Biochemist: How does a small helical protein cover exposed hydrophobic side chains when charged groups lie right beside them? That is the problem at this site on a DUF4376 domain-containing protein from Arcobacteraceae, and our binder is a minibinder of 75 residues.

The target sequence, possibly one domain of the protein: MNKVYKYSINTKELREELEINRNYGTNLPFTTSIKPLENKNGFTQCFNETSQKWEYVEDNRDKTVYSKTTKGSLEVDYLGTLKAEHTLLVPKQFDKWSEDTQSWIEDEILKNEYLTIQKKAEKVEQLSTLVVITSQGNTFDGNETARLNMVSAIQSAELLGQISSNWKLADNTVKEISLNELKEALALSIQKVGEIVTNE

The starting binder: SMSPDQVEAAAIKALFDYAPRIESMSNDELRAAIREGRAIVKAIENYPGDNSLRWLGDTILEMIDLLKEQLRRNQ

Co-folded model of the target and the binder:
């Protein structure tokens, strides 16, 4: 009975010790009779077919690493030292990699650009969902389209001598709305736009 | 149909023929090697108590995985 040590085809990593009772000759693929090294924490061992020796290889598999350029994460699925483009250090949202410090540093330009875009998007949302409540208790849409429709309706009512108009309120109910209330809704909407647009 | 010695010889031959050149094989060659490897593994299943054939079967399965990976990369 002979002990042989199986290693993987591609990495040559030690896989299994097997006792065999057949004579395979000297060319049995992916095995060796050479005894493996003792276990070493943080390492596996791979058979060097040229030198006919076992060699320790760093085993970083299943560790999470981060790209220094994209900040994308991945789990290490290869043997050996980590690739130079990767780090174990976890990046924050606005970090960029610094080769000088070998660490993440905050990119203040990127952060300020993001906050500016965020503030603009918040103002657009506020303007698109704008509503006002008149002294009569009715809630009107006050977005840009609604304000343009109010201007048109007020102008039409004045040209035709009308004192009211049928109007669709923010809750989608239709009511007869006085010209004065429609003017109030428009004025409150314009005032609220000014407050939103000028808010820092 | 195949004896244990014949299955062993087929497995060893397939490993020597295919494992060194996986990256240079055409897609048709890769598919043929996978089919041959699967047939060898099936033949090994006829001898479940034979540790040497089990070892060869495990190694052929590893080679099949490498052949499939190469086929995927080529697409």

Structural biologist: All the structures and binding effects we discuss are computed, and none is measured. In the starting model, binder helix 1 lays I12, L15, F16 and A19 against a target loop bearing L28, P29 and F30. Binder E8, D50 and S52 gather around target R22 and Y24. Along binder helix 3, W55 lies between target strand residues K6 and L18 and that hydrophobic loop, while T59, E62 and L66 meet the loop around target I9.

Biochemist: Each trial is compared with the reference, the best design so far, which for now is the start. What does D5→Y do?

Structural biologist: The predicted effect is neutral, so the reference stays. Binder D5, in helix 1, only grazes target R22, and tyrosine finds no stable partner. Further away, binder W55 gains contact with target E16, and binder T59 with target K6, without evident benefit.

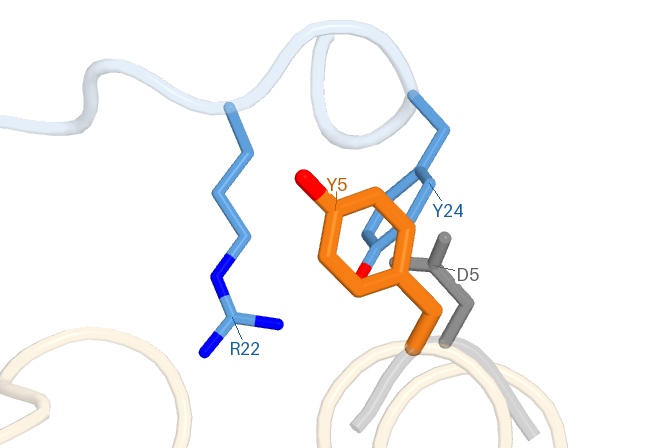
Binder D5→Y near target R22 and Y24, with the old side chain gray, the new one orange and target residues blue. Throughout, dashed lines are the polar contacts of just the one model drawn; a bond that most other predictions lack is treated as absent in the text.

Biochemist: And a tyrosine further along helix 1, A19→Y?

Structural biologist: The calculation has no real preference, and alanine stays. Binder A19 touches target F30. Tyrosine keeps that contact, reaches target I9, and hydrogen-bonds to the I9 backbone and target K12. Among other shifts, binder L15 loses target P29 and binder L66 loses I9, so gains and losses may cancel.

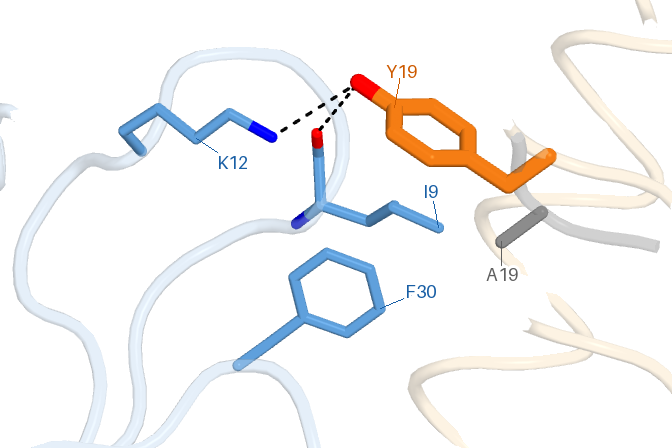
Binder A19→Y with target I9, K12 and F30.

Biochemist: What about the smaller, branched option, A19→T?

Structural biologist: Affinity is expected to stay about the same, so this mutation is also left out. Threonine touches target I9 as well as F30, but binder L15 loses its contact with F30. Position 19 seems to accept larger residues without profiting from them.

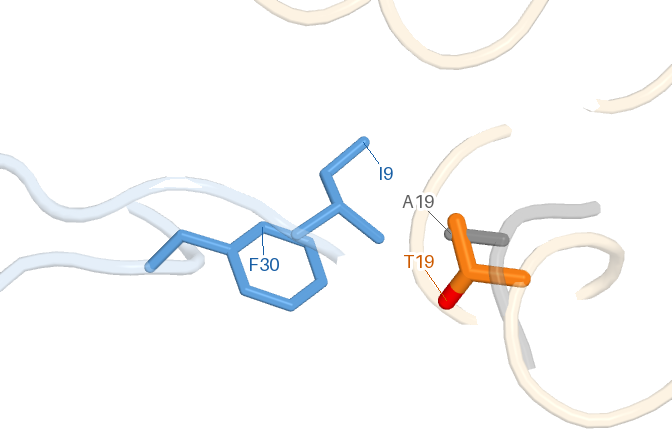
Binder A19→T beside target I9 and F30.

Biochemist: D5→N removes a charge but keeps the shape. How does it fare?

Structural biologist: It is neither favored nor disfavored by the calculation. Asparagine brushes target R22 just as aspartate does, while binder L15 slips off target F30. The charge at position 5 appears to matter little in this reference.

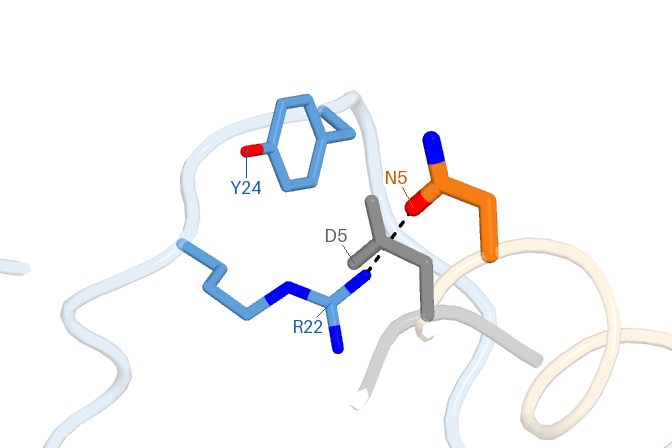
Binder D5→N near target R22 and Y24.

Biochemist: Moving to helix 3, what happens with T59→W?

Structural biologist: That mutation is expected to reduce affinity sharply, so threonine remains. Binder T59 hydrogen-bonds to target K6 and rests against target I9, a pairing suited to a small residue with both a hydroxyl and a methyl group. The tryptophan variant cannot be placed reliably on the target. Crowding is a plausible cause, though only an inference.

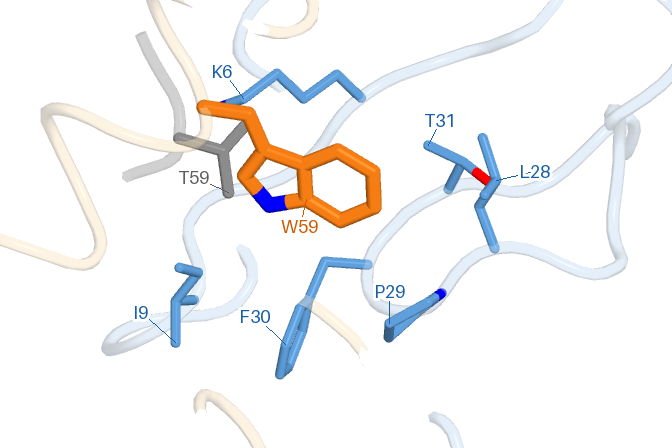
Binder T59→W with target K6, I9 and L28 through T31.

Biochemist: What does E8→T do in helix 1?

Structural biologist: Little change is predicted, and the reference stands. Binder E8 forms a salt bridge with target R22 and a hydrogen bond to target Y24. Threonine trades both for packing against Y24. Polar interactions at a surface compete with water, which may be why these are so easily replaced.

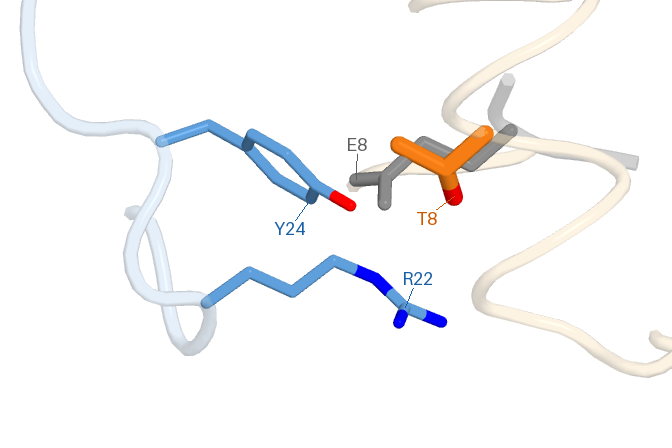
Binder E8→T beside target R22 and Y24.

Biochemist: And D5→P, which constrains the backbone?

Structural biologist: The calculation rates it level with the reference, so aspartate stays. The glancing contact with target R22 gives way to a proline ring against target Y24. Proline is often tolerated near the beginning of a helix, but this new contact brings no clear advantage.

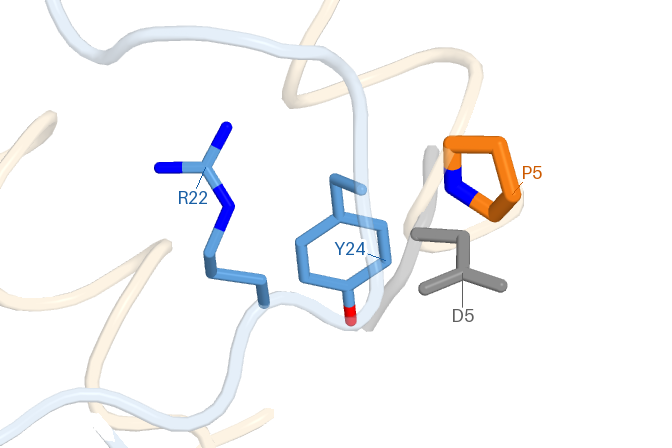
Binder D5→P near target R22 and Y24.

Biochemist: Back on helix 3, how does E62→W compare?

Structural biologist: It is strongly disfavored by the calculation and is dropped. Binder E62 lies against target S8 and I9, hydrogen-bonds to the I9 backbone and pairs with target R15. Tryptophan cannot stand in for a carboxylate as a hydrogen-bond acceptor, and it is much larger. Either could matter, but the variant has no trustworthy bound arrangement to inspect.

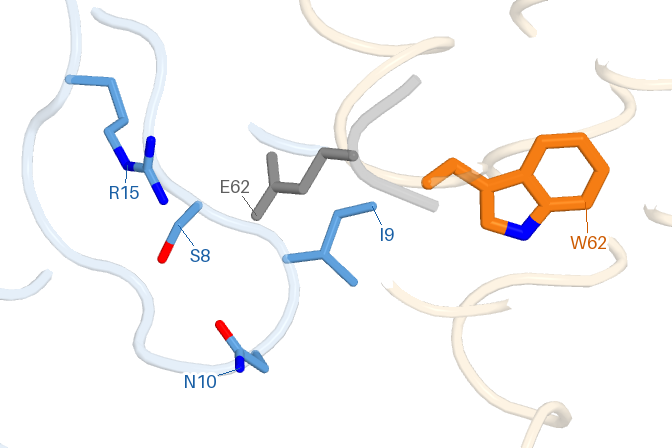
Binder E62→W laid onto the reference pose, with target S8, I9, N10 and R15.

Biochemist: What comes of the charge reversal R54→E?

Structural biologist: No appreciable change in affinity is expected, and arginine is retained. In this reference, binder R54 on helix 3 only skims target L18, and glutamate makes no lasting contact. Neither charge seems to contribute much here.

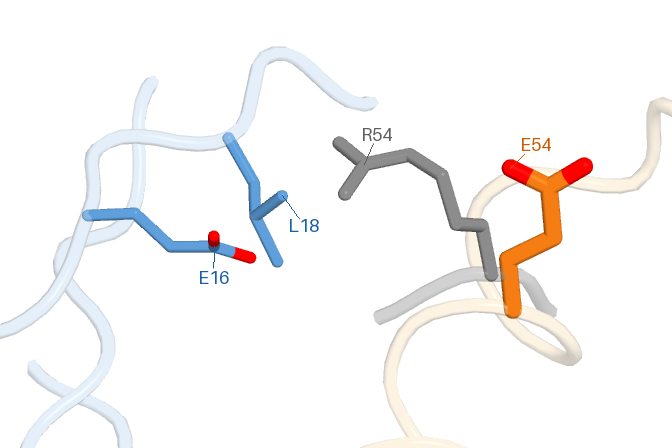
Binder R54→E near target E16 and L18.

Biochemist: And exchanging an aromatic residue for an aliphatic one, F16→L?

Structural biologist: The predicted effect is negligible, so we keep phenylalanine. Both side chains reach from helix 1 to target P29, and in the variant binder E62 adds a hydrogen bond to target S8. Covering P29 apparently does not require an aromatic ring.

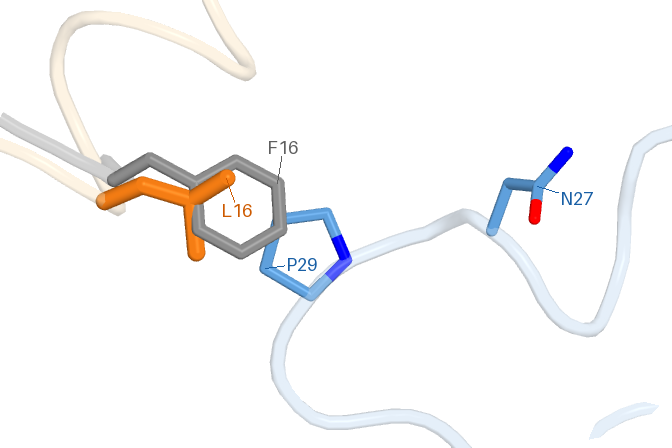
Binder F16→L beside target N27 and P29.

Biochemist: What does the trial with E8→P show?

Structural biologist: This mutation is favored by the calculation, and the variant becomes the reference. Proline gives up the glutamate's salt bridge to target R22 and hydrogen bond to target Y24, and sits against Y24 instead. Binder T59 also gains packing with target K6. Threonine touches Y24 too without a predicted gain, so contact alone is not the explanation. Proline's rigid ring may fit the tyrosine better or steady the start of the helix.

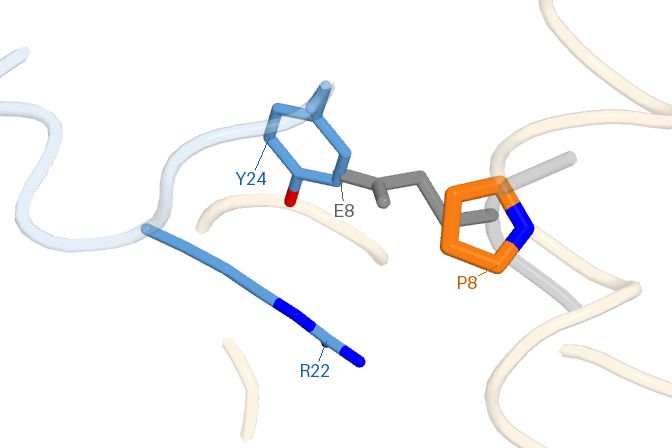
Binder E8→P with target R22 and Y24.

Biochemist: With binder P8 in place, what about R54→W?

Structural biologist: The predicted effect is strongly negative, and the reference is unchanged. Binder R54 now forms a salt bridge with target E16, which tryptophan cannot make, and the variant's placement is uncertain. Since glutamate is tolerated here in the starting design, bulk may matter more than the lost charge, although the backgrounds differ.

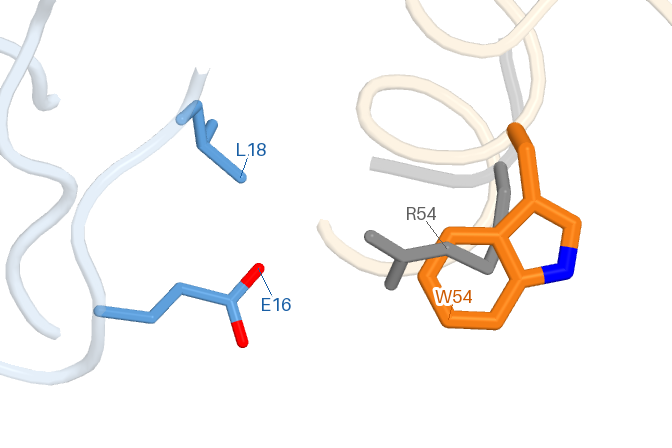
Binder R54→W near target E16 and L18.

Biochemist: And the same residue earlier in helix 3, S52→W?

Structural biologist: It comes out about even in the calculation and is not carried forward. Binder S52 hardly reaches target R22 and Y24, whereas tryptophan spreads over target V4, N21, Y24 and L28. However, binder I12 loses Y24, and binder D50 loses its salt bridge to R22. The large ring may displace as much as it adds.

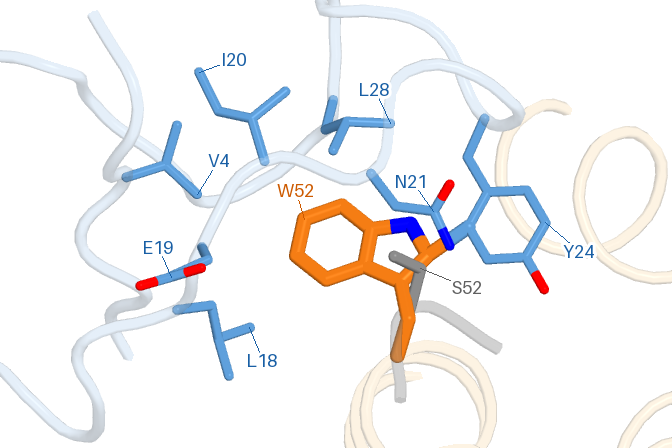
Binder S52→W among target residues including V4, N21, Y24 and L28.

Biochemist: How does D5→W fare?

Structural biologist: It is expected to reduce affinity greatly, so aspartate remains. Binder D5 has no persistent target contact in this reference, yet the variant yields no dependable model of the complex. The contacts do not explain this, especially as tyrosine, asparagine and proline are all tolerated in the starting design.

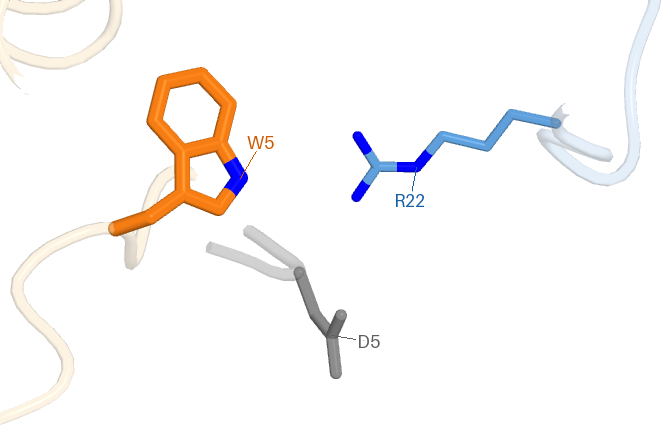
Binder D5→W laid onto the reference pose, with target R22.

Biochemist: What happens with S52→I?

Structural biologist: The predicted effect is positive, and the new reference carries E8→P/S52→I. Isoleucine rests against target Y24, which serine only brushes. Target R22 also switches its salt bridge from binder D50 to binder D5. Tryptophan touches more of the target without benefit, so a compact hydrophobic group may help by meeting Y24 while leaving neighboring packing intact.

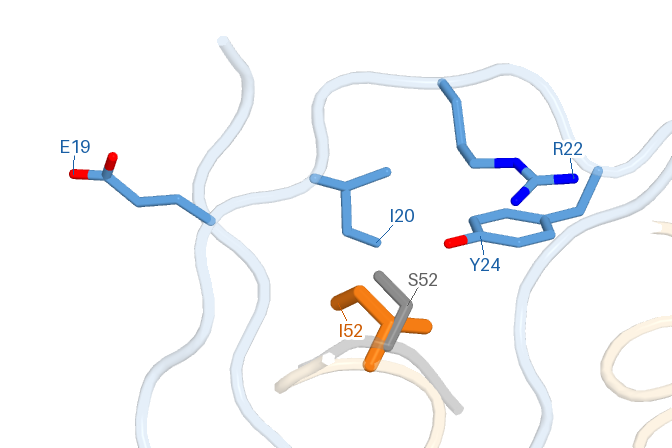
Binder S52→I with target E19, I20, R22 and Y24.

Biochemist: What is the effect of W55→D on that reference?

Structural biologist: It is disfavored by the calculation and set aside. Binder W55 here contacts target K6, L18, L28 and T31. Aspartate keeps L18 and forms a salt bridge with K6, but brings its negative charge close to target E16. Binder E62 loses its own bridge to K6, while binder I52 gains target L28. Repulsion and the cost of stripping water from a carboxylate may outweigh the new interactions.

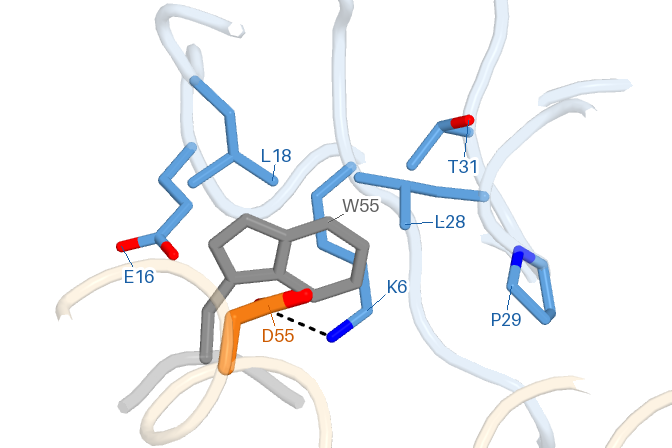
Binder W55→D with target K6, E16, L18, L28, P29 and T31.

Biochemist: And W55→A?

Structural biologist: Alanine is expected to enhance affinity greatly, and it joins the reference. It keeps the contact with target L18 and gives up target L28 and T31, while its backbone hydrogen-bonds to target K6. The predicted gain comes even though binder E62 loses its bridge to K6 and binder R54 now lies near that like charge. Removing the large ring may let helix 3 seat better against the strands. Aspartate is small too, but alanine avoids placing another acid beside target E16.

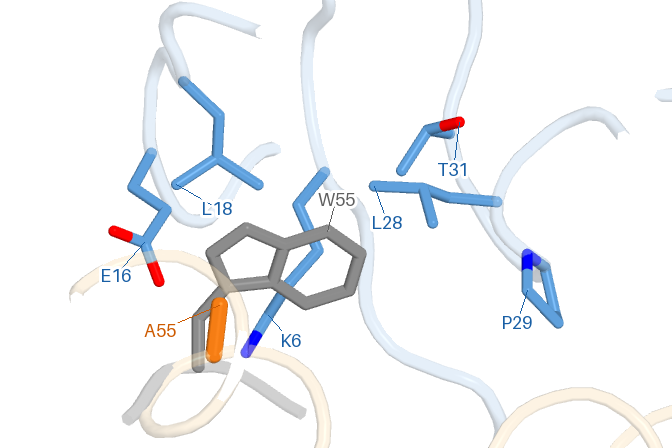
Binder W55→A with target K6, E16, L18, L28, P29 and T31.

Biochemist: Which design stands highest overall?

Structural biologist: The one carrying E8→P/S52→I/W55→A. It is strongly favored over the start by the calculation, and its interface is predicted with confidence.

Its sequence is: SMSPDQVPAAAIKALFDYAPRIESMSNDELRAAIREGRAIVKAIENYPGDNILRALGDTILEMIDLLKEQLRRNQ

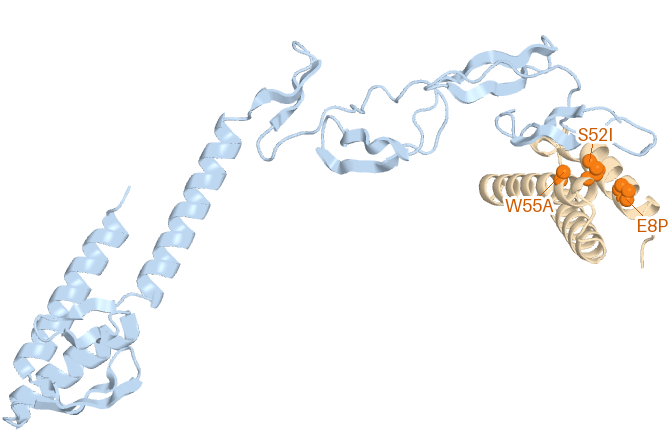
The whole final complex, with the target pale blue, the binder pale orange and the side chains of E8→P/S52→I/W55→A as orange spheres.

Biochemist: So what does this target want from a binder?

Structural biologist: The predictions favor compact, nonpolar side chains at binder positions 8, 52 and 55. Proline at 8 meets target Y24, and isoleucine at 52 covers target L18, I20 and Y24 in the final model. Alanine at 55 touches L18 while its backbone engages target K6.

On helix 1, hydrophobic binder residues I12, L15, F16 and A19 cover the target loop from T26 to F30, with leucine serving about equally at 16 and some latitude at 19. On helix 3, the predictions support keeping the small T59 against target I9, and E62 for hydrogen bonds to target S8 and the backbone of I9 and N10. Binder L66 also lies on that loop, and binder D50 pairs with target R22, though neither is varied in these trials.

The calculation disfavors tryptophan at binder positions 5, 54, 59 and 62, and aspartate at 55 beside target E16. Extra contacts alone are a poor guide here: the largest predicted gain comes from making a side chain smaller.